Editing a minibinder against a DUF1878 domain-containing protein

The target is a DUF1878 domain-containing protein from Bacillaceae.

Target sequence: MDLVKEVTLLKYRFELMKRMIQSDEYPFFMFVIDHEFEEEQVNALLKVLFTFNDRLTDGKVSIFAQSDHLFSQFNLPLDVLYSSEEPDLNEFKRYITKIFYQEFKLEYLLLSLKKQHIFVNVCDYLLEQL

Starting binder: MSEEEEEEEELEEFEEEFGRLLGQKIQQAIMMLQIFIPELEEANDELSEEDLEELEELAEQLLEQAVEEAEEEFEELIEERRRRRRR

Predicted starting complex, target first:
Amino acid sequence: MDLVKEVTLLKYRFELMKRMIQSDEYPFFMFVIDHEFEEEQVNALLKVLFTFNDRLTDGKVSIFAQSDHLFSQFNLPLDVLYSSEEPDLNEFKRYITKIFYQEFKLEYLLLSLKKQHIFVNVCDYLLEQL
Amino acid sequence: MSEEEEEEEELEEFEEEFGRLLGQKIQQAIMMLQIFIPELEEANDELSEEDLEELEELAEQLLEQAVEEAEEEFEELIEERRRRRRR
């Protein structure tokens, strides 16, 4: 069994699948794929956006803070994330640098989320501060 | 093209646009559940009836929020389209 041949075949199959996807419908998922984001990085990002949404609204959805393994994995400050203080772009940038080692423009990340209708209010709020 | 045919085409586009938007909002809710479920399981060694009730309530809230957001964003799209047609 030639592992190099198997990996090459998988990469080719993956590229074909990418061409079959209408990227204008899923721009955030394409951004994730193109920048090689890991699952835990994406999950941490989404959870940060969720907490920002709660802090910008009346916070109707409960969050379990006692077992917050994902935020702890990236050394994110639980006391700030779960506070009632209004979030801002500087706070978001600090979390982005802790979650991601990949290089990308923050504006493009936020636009990809917005175009896929993920946390649009939070994305707009942050985009206005850029 | 008659007025009735134009209205029917607009309604079909309307329903398709709403369906796509709602699908993406439900996808957001599903992604959040996929994050929260392991956290609930990690916090509890055994899932009680209370844990399952809490998960159900969370899922209902996320789905309700997804529908509300889809309706609000879709209303904005409709208003924008009507302004363009009046020109």

All structures and outcomes here come from computed predictions, and none from measurement.

The first variant, Glu42Val/Glu73Gly, is predicted to weaken binding, and it has no reliable docked structure. In the starting design, our baseline, the binder's Glu42 in helix 1 rests against target His69, while its Glu73 in helix 2 hydrogen-bonds to target His117 and touches Val120. Neither valine nor glycine has a side chain that can hydrogen-bond to a histidine, though either edit could be responsible.

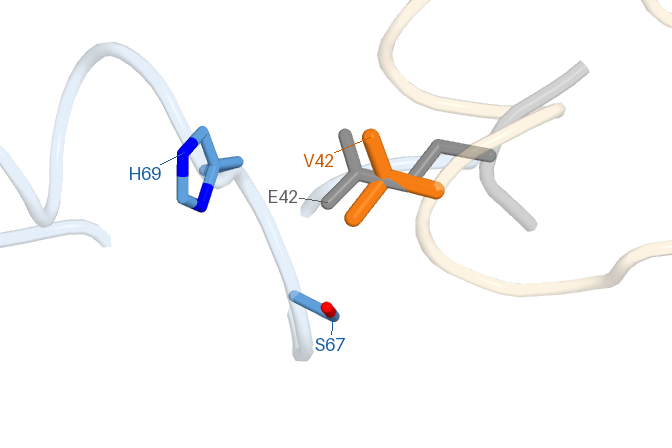
Glu42Val near target Ser67 and His69, with the old side chain in gray, the new one in orange and target residues in blue. Throughout, dashed lines are the polar contacts of just the one model drawn; the text counts only contacts that most of the models share.

With Met1Pro/Leu21Ile/Leu58Ala/Gln65Arg, predicted affinity rises. On helix 2, Arg65 forms a salt bridge with target Asp54 where glutamine only brushed the surface, and Ala58 settles against target Phe64. Ile21 keeps the leucine's contact with target His117, and position 1 stays off the interface. The new charge pair is a plausible source of the gain, but it is not tested alone. All four edits enter the baseline.

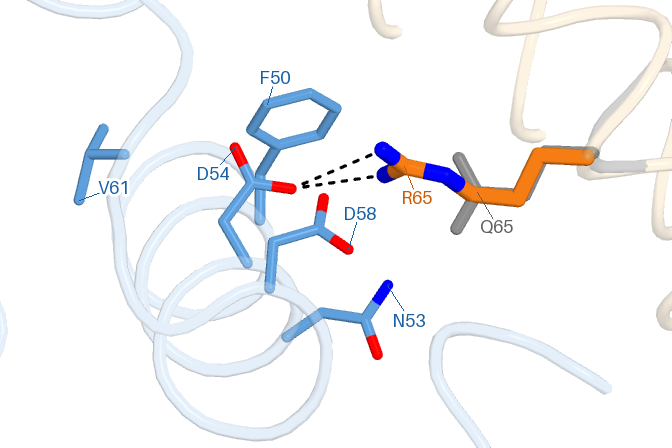
Gln65Arg with target Phe50, Asn53, Asp54 and Asp58.

Phe36Leu/Glu39Lys/Ala58Tyr is predicted to be severely damaging. The binder's Phe36 lies against target Lys47, Phe50 and Ala65, and leucine reaches only the alanine. Reversing the charge at binder position 39 removes a salt bridge to target Lys47 and a hydrogen bond to Ser67. Tyr58 adds contact with target Phe50 and Ser62, which evidently does not compensate.

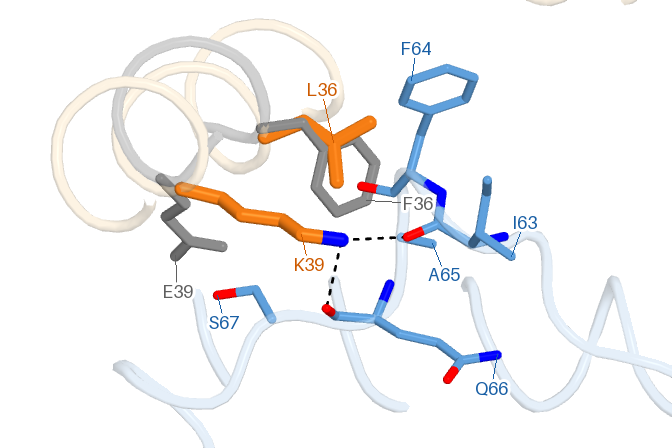
Glu39Lys and Phe36Leu near target Phe64, Ala65 and Ser67, with the old binder laid onto the new pose.

The modelled interface deteriorates sharply with Lys25Glu/Ile35Glu/Glu39Asn/Glu42Asn, and no dependable pose remains. All four edits fall on contacts made by helix 1. The binder's Lys25 hydrogen-bonds to the backbone of target His117, which glutamate is poorly equipped to do. Ile35Glu puts a charge where the binder meets target Leu46, and the asparagines replace the acids that engage target Lys47 and His69.

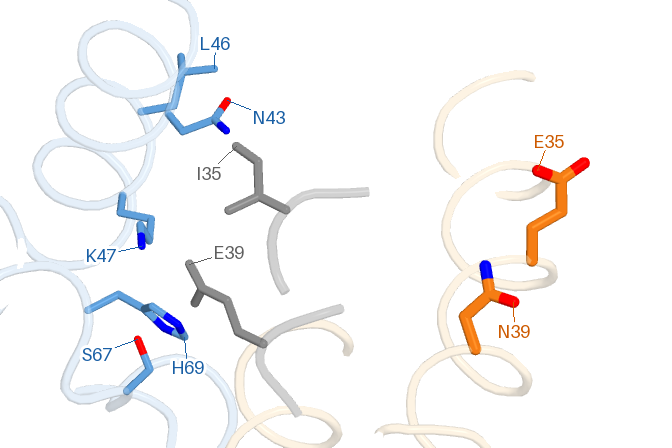
Ile35Glu and Glu39Asn near target Asn43, Leu46 and Lys47, with the variant laid onto the earlier design's pose.

Lys25Arg/Glu39Asp preserves both charges, and predicted affinity falls steeply. The binder's Asp39 still pairs with target Lys47 and hydrogen-bonds to Ser67, even adding a bond to His69. Arg25, however, gives up the lysine's bond to the target His117 backbone and lies against Val120, which the binder's Glu73 no longer touches. That rearrangement looks the likelier cause, suggesting that side-chain shape matters as well as charge.

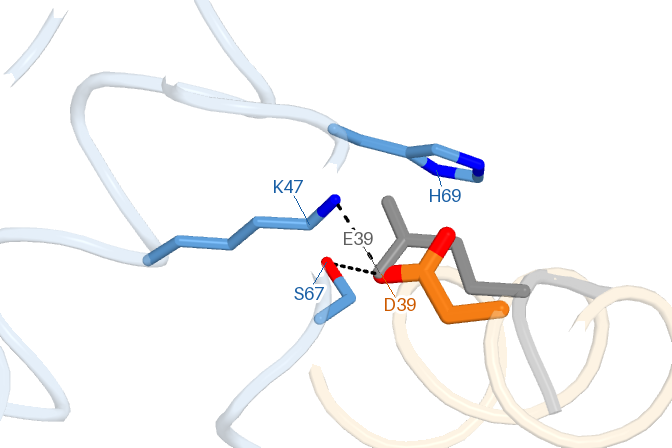
Glu39Asp with target Lys47, Ser67 and His69.

Next comes Ile21Ala/Glu42Met/Leu62Arg, which is predicted to weaken binding greatly and cannot be placed on the target with confidence. Alanine shortens the side chain that touches target His117, and methionine cannot reproduce the glutamate's hydrogen bond to target His69. On helix 2, a charged arginine replaces the leucine covering target Phe50, probably a poor trade beside a nonpolar ring.

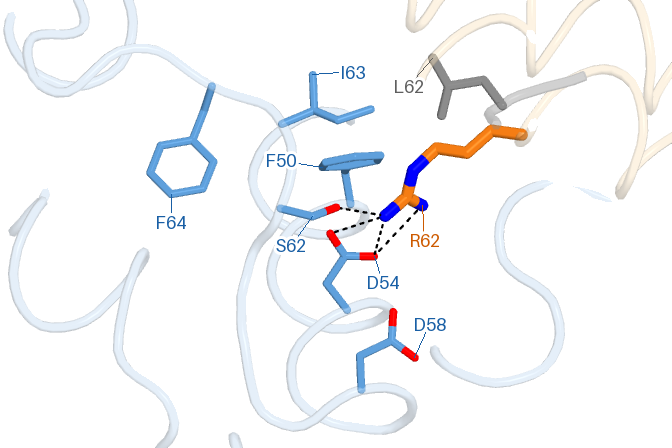
Leu62Arg near target Phe50, Asp54, Asp58 and Phe64.

For Arg20Glu/Met31Leu, the modelled interface deteriorates. Binder position 20 has no lasting contact before or after. Met31 spans target Phe29 and Leu46, whereas the shorter, branched leucine keeps only Leu46, and the binder's Gln24 also loses touch with target Gln116. Methionine's reach may be what this site needs, although the charge reversal could contribute.

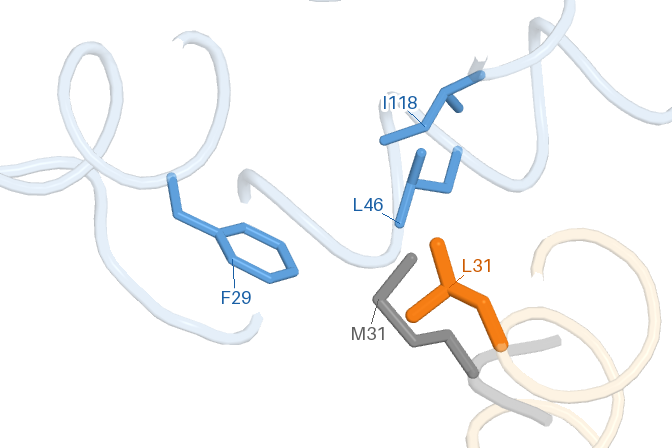
Met31Leu with target Phe29, Leu46 and Ile118.

Gln24Gly/Pro38Glu/Gln61Phe is predicted to strengthen binding. The binder's Phe61 meets target Phe64, bringing a second aromatic ring to a spot the glutamine left unused. Gly24 gives up a hydrogen bond to the backbone of target Glu25, but the binder's Gln27 gains one to target Gln116. Pro38Glu removes a proline from helix 1, which may steady it despite placing an acid near target Glu39. The three edits, whose effects cannot be separated, join the baseline.

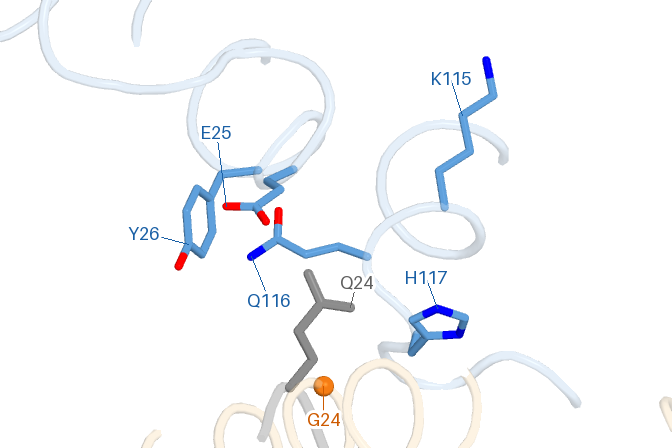
Gln24Gly near target Glu25, Gln116 and His117.

Predicted affinity falls with Ala58Leu/Glu73Arg. Leu58 touches target Phe64 just as the alanine does. Arg73 lies against target Val120 and drops the glutamate's hydrogen bond to His117, while the binder's Lys25 loses its bond to that histidine's backbone. One possible reading is that Glu73 helps hold this whole corner of the interface together.

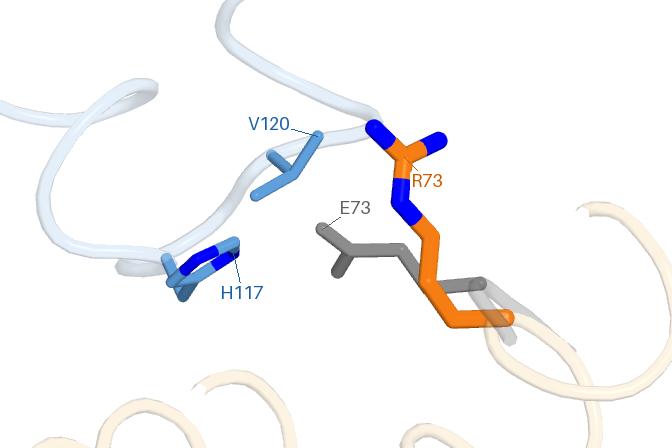
Glu73Arg with target His117 and Val120.

Glu4Ser/Arg86Ala is predicted to be tolerated, with essentially no change. The two positions lie near opposite ends of the binder chain, and neither engages the target in either form. The baseline stays as it is.

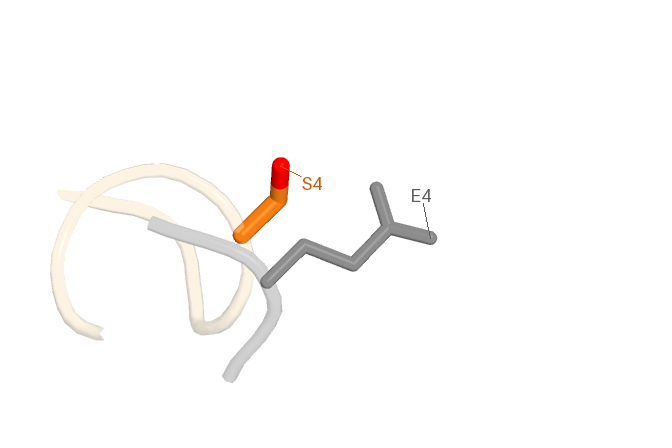
Glu4Ser, with no target residue close enough to be drawn.

Phe61Trp/Glu72Ser leaves predicted affinity about level. The binder's Trp61 keeps the contact with target Phe64 and extends to Phe50, while Ser72 gives up only a glancing touch on target Asn121. There seems to be room for a larger ring at position 61, but no clear benefit, and neither edit is kept.

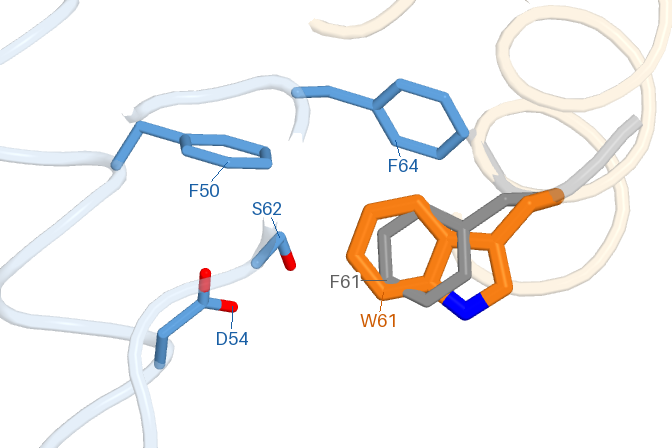
Phe61Trp with target Phe50 and Phe64.

With Arg20Gln/Glu73Phe, predicted affinity drops a long way. Binder position 20 only grazes target His117 either way. Phe73 cannot hydrogen-bond to that histidine and hardly reaches target Val120. As with arginine here, the bond from the binder's Lys25 to the target backbone disappears too, which strengthens the case for glutamate at 73.

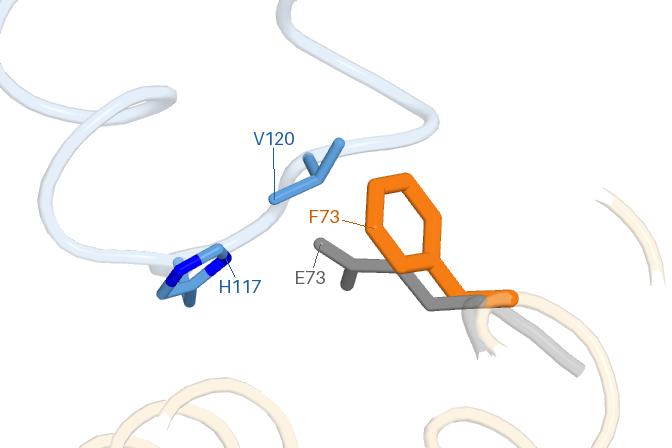
Glu73Phe with target His117 and Val120.

Lys25Ser/Phe36Ile/Glu54Leu/Ala58Trp is predicted to be highly damaging, and the binder shifts on the target. Ser25 no longer bonds to the target His117 backbone. Ile36 holds none of the phenylalanine's contacts with target Phe50, Phe64 and Ala65, and Leu54 finds no partner. Trp58 does reach both target rings, but the binder's Phe61 comes away from Phe64, so the added bulk may be displacing a useful neighbour.

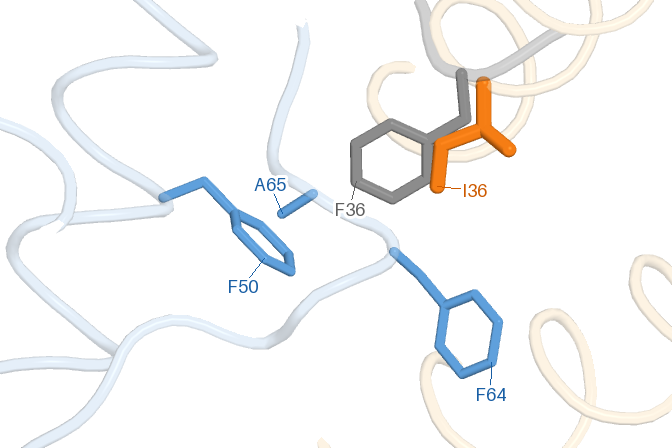
Phe36Ile with target Phe50, Phe64 and Ala65.

Lys25Ser/Met32Phe/Glu42Arg/Glu73Arg is predicted to weaken binding drastically, leaving no trustworthy pose. The binder's flexible Met32 fits among target Leu46, Lys47, Phe50 and Phe119, where a rigid ring may be hard to accommodate. The other edits remove the side chains that engage target His117 and His69, so the loss cannot be pinned on position 32.

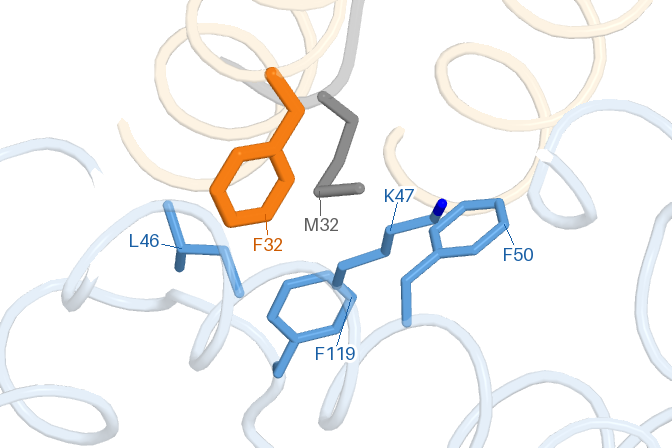
Met32Phe among target Leu46, Lys47, Phe50 and Phe119, with the variant laid onto the earlier design's pose.

The modelled interface is about as good with Glu54Ala/Ala58Leu/Glu75Arg as without it. Binder position 54 still only skims target Phe64, and position 75 stays clear of the target. Leu58 contacts Phe64, while the binder's Phe61 loses that contact. The edits are not kept, but leucine's acceptability here points to Glu73Arg as the main problem in the earlier Ala58Leu/Glu73Arg variant.

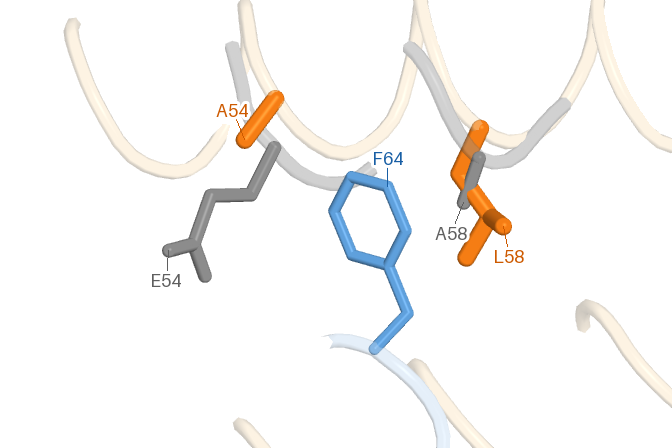
Ala58Leu and Glu54Ala beside target Phe64.

Under Ile21Tyr/Phe36Tyr/Phe61Met, the modelled interface deteriorates badly. Tyr21 loses the isoleucine's contact with target His117, and the binder's Lys25 and Glu73 both lose their bonds to that residue, with Glu73 turning to target Asn121. Tyr36 keeps target Phe64 but leaves Phe50 and Ala65, perhaps because its hydroxyl suits this nonpolar patch poorly. Met61 still touches target Phe64.

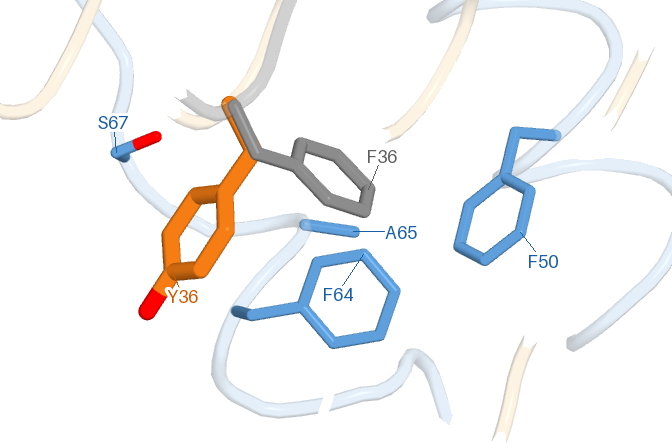
Phe36Tyr with target Phe50, Phe64, Ala65 and Ser67.

Ile30Ala/Asp45Gly is predicted to be advantageous, and both edits are adopted. Neither position 30 in helix 1 nor position 45 in the binder's loop makes a lasting target contact before or after, so their contacts do not explain the gain. Alanine favors helices and glycine can ease a turn, which might help the binder's own fold.

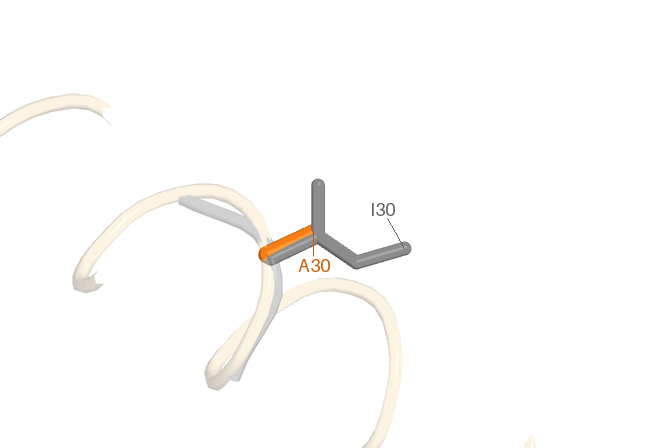
Ile30Ala, with no target residue close enough to be drawn.

This last baseline is the best design overall, with a confidently modelled interface and far higher predicted affinity than the start. It carries Met1Pro/Leu21Ile/Gln24Gly/Ile30Ala/Pro38Glu/Asp45Gly/Leu58Ala/Gln61Phe/Gln65Arg.

Final binder: PSEEEEEEEELEEFEEEFGRILGGKIQQAAMMLQIFIEELEEANGELSEEDLEELEEAAEFLLERAVEEAEEEFEELIEERRRRRRR

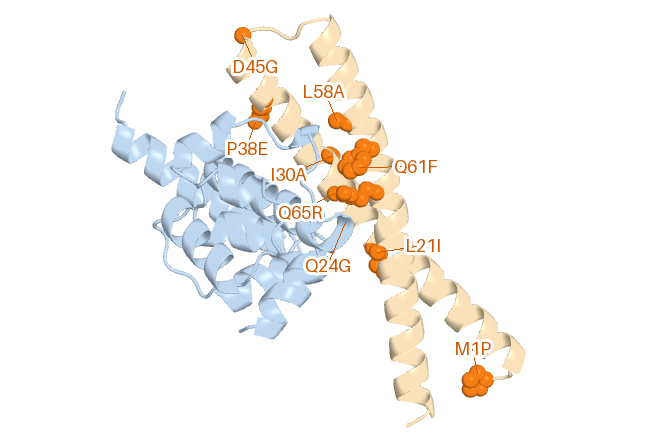
The final complex, with the target in pale blue, the binder in pale orange and side chains that differ from the start as orange spheres.

For this target, the predictions favor a nonpolar centre with specific polar contacts around it. On the binder's helix 1, Met31, Met32 and Ile35 cover target Leu46 and its surroundings, including Phe29 and Phe119. The binder's Phe36 and Leu62 meet target Phe50, while an aromatic ring at binder position 61 and alanine or leucine at 58 suit target Phe64.

Around that centre, the favored designs hold target His117 with Ile21, Lys25 and Glu73, and the binder's Gln27 and Gln28 hydrogen-bond to target Gln116 and the Phe119 backbone. They keep the binder's Glu39 opposite target Lys47 and its Glu42 beside target His69. Arginine at binder position 65 complements target Asp54 and Asp58.

The predictions argue against replacing the binder's Lys25, Phe36, Glu39, Glu42 or Glu73, putting a charge at 35 or 62, or placing a large ring at 58. Even the similar side chains tried at 25, 31, 36 and 39 appear only in variants with lower predicted affinity. Because every variant combines edits, these preferences are inferences, best supported where the same contact is repeatedly lost, as at target His117.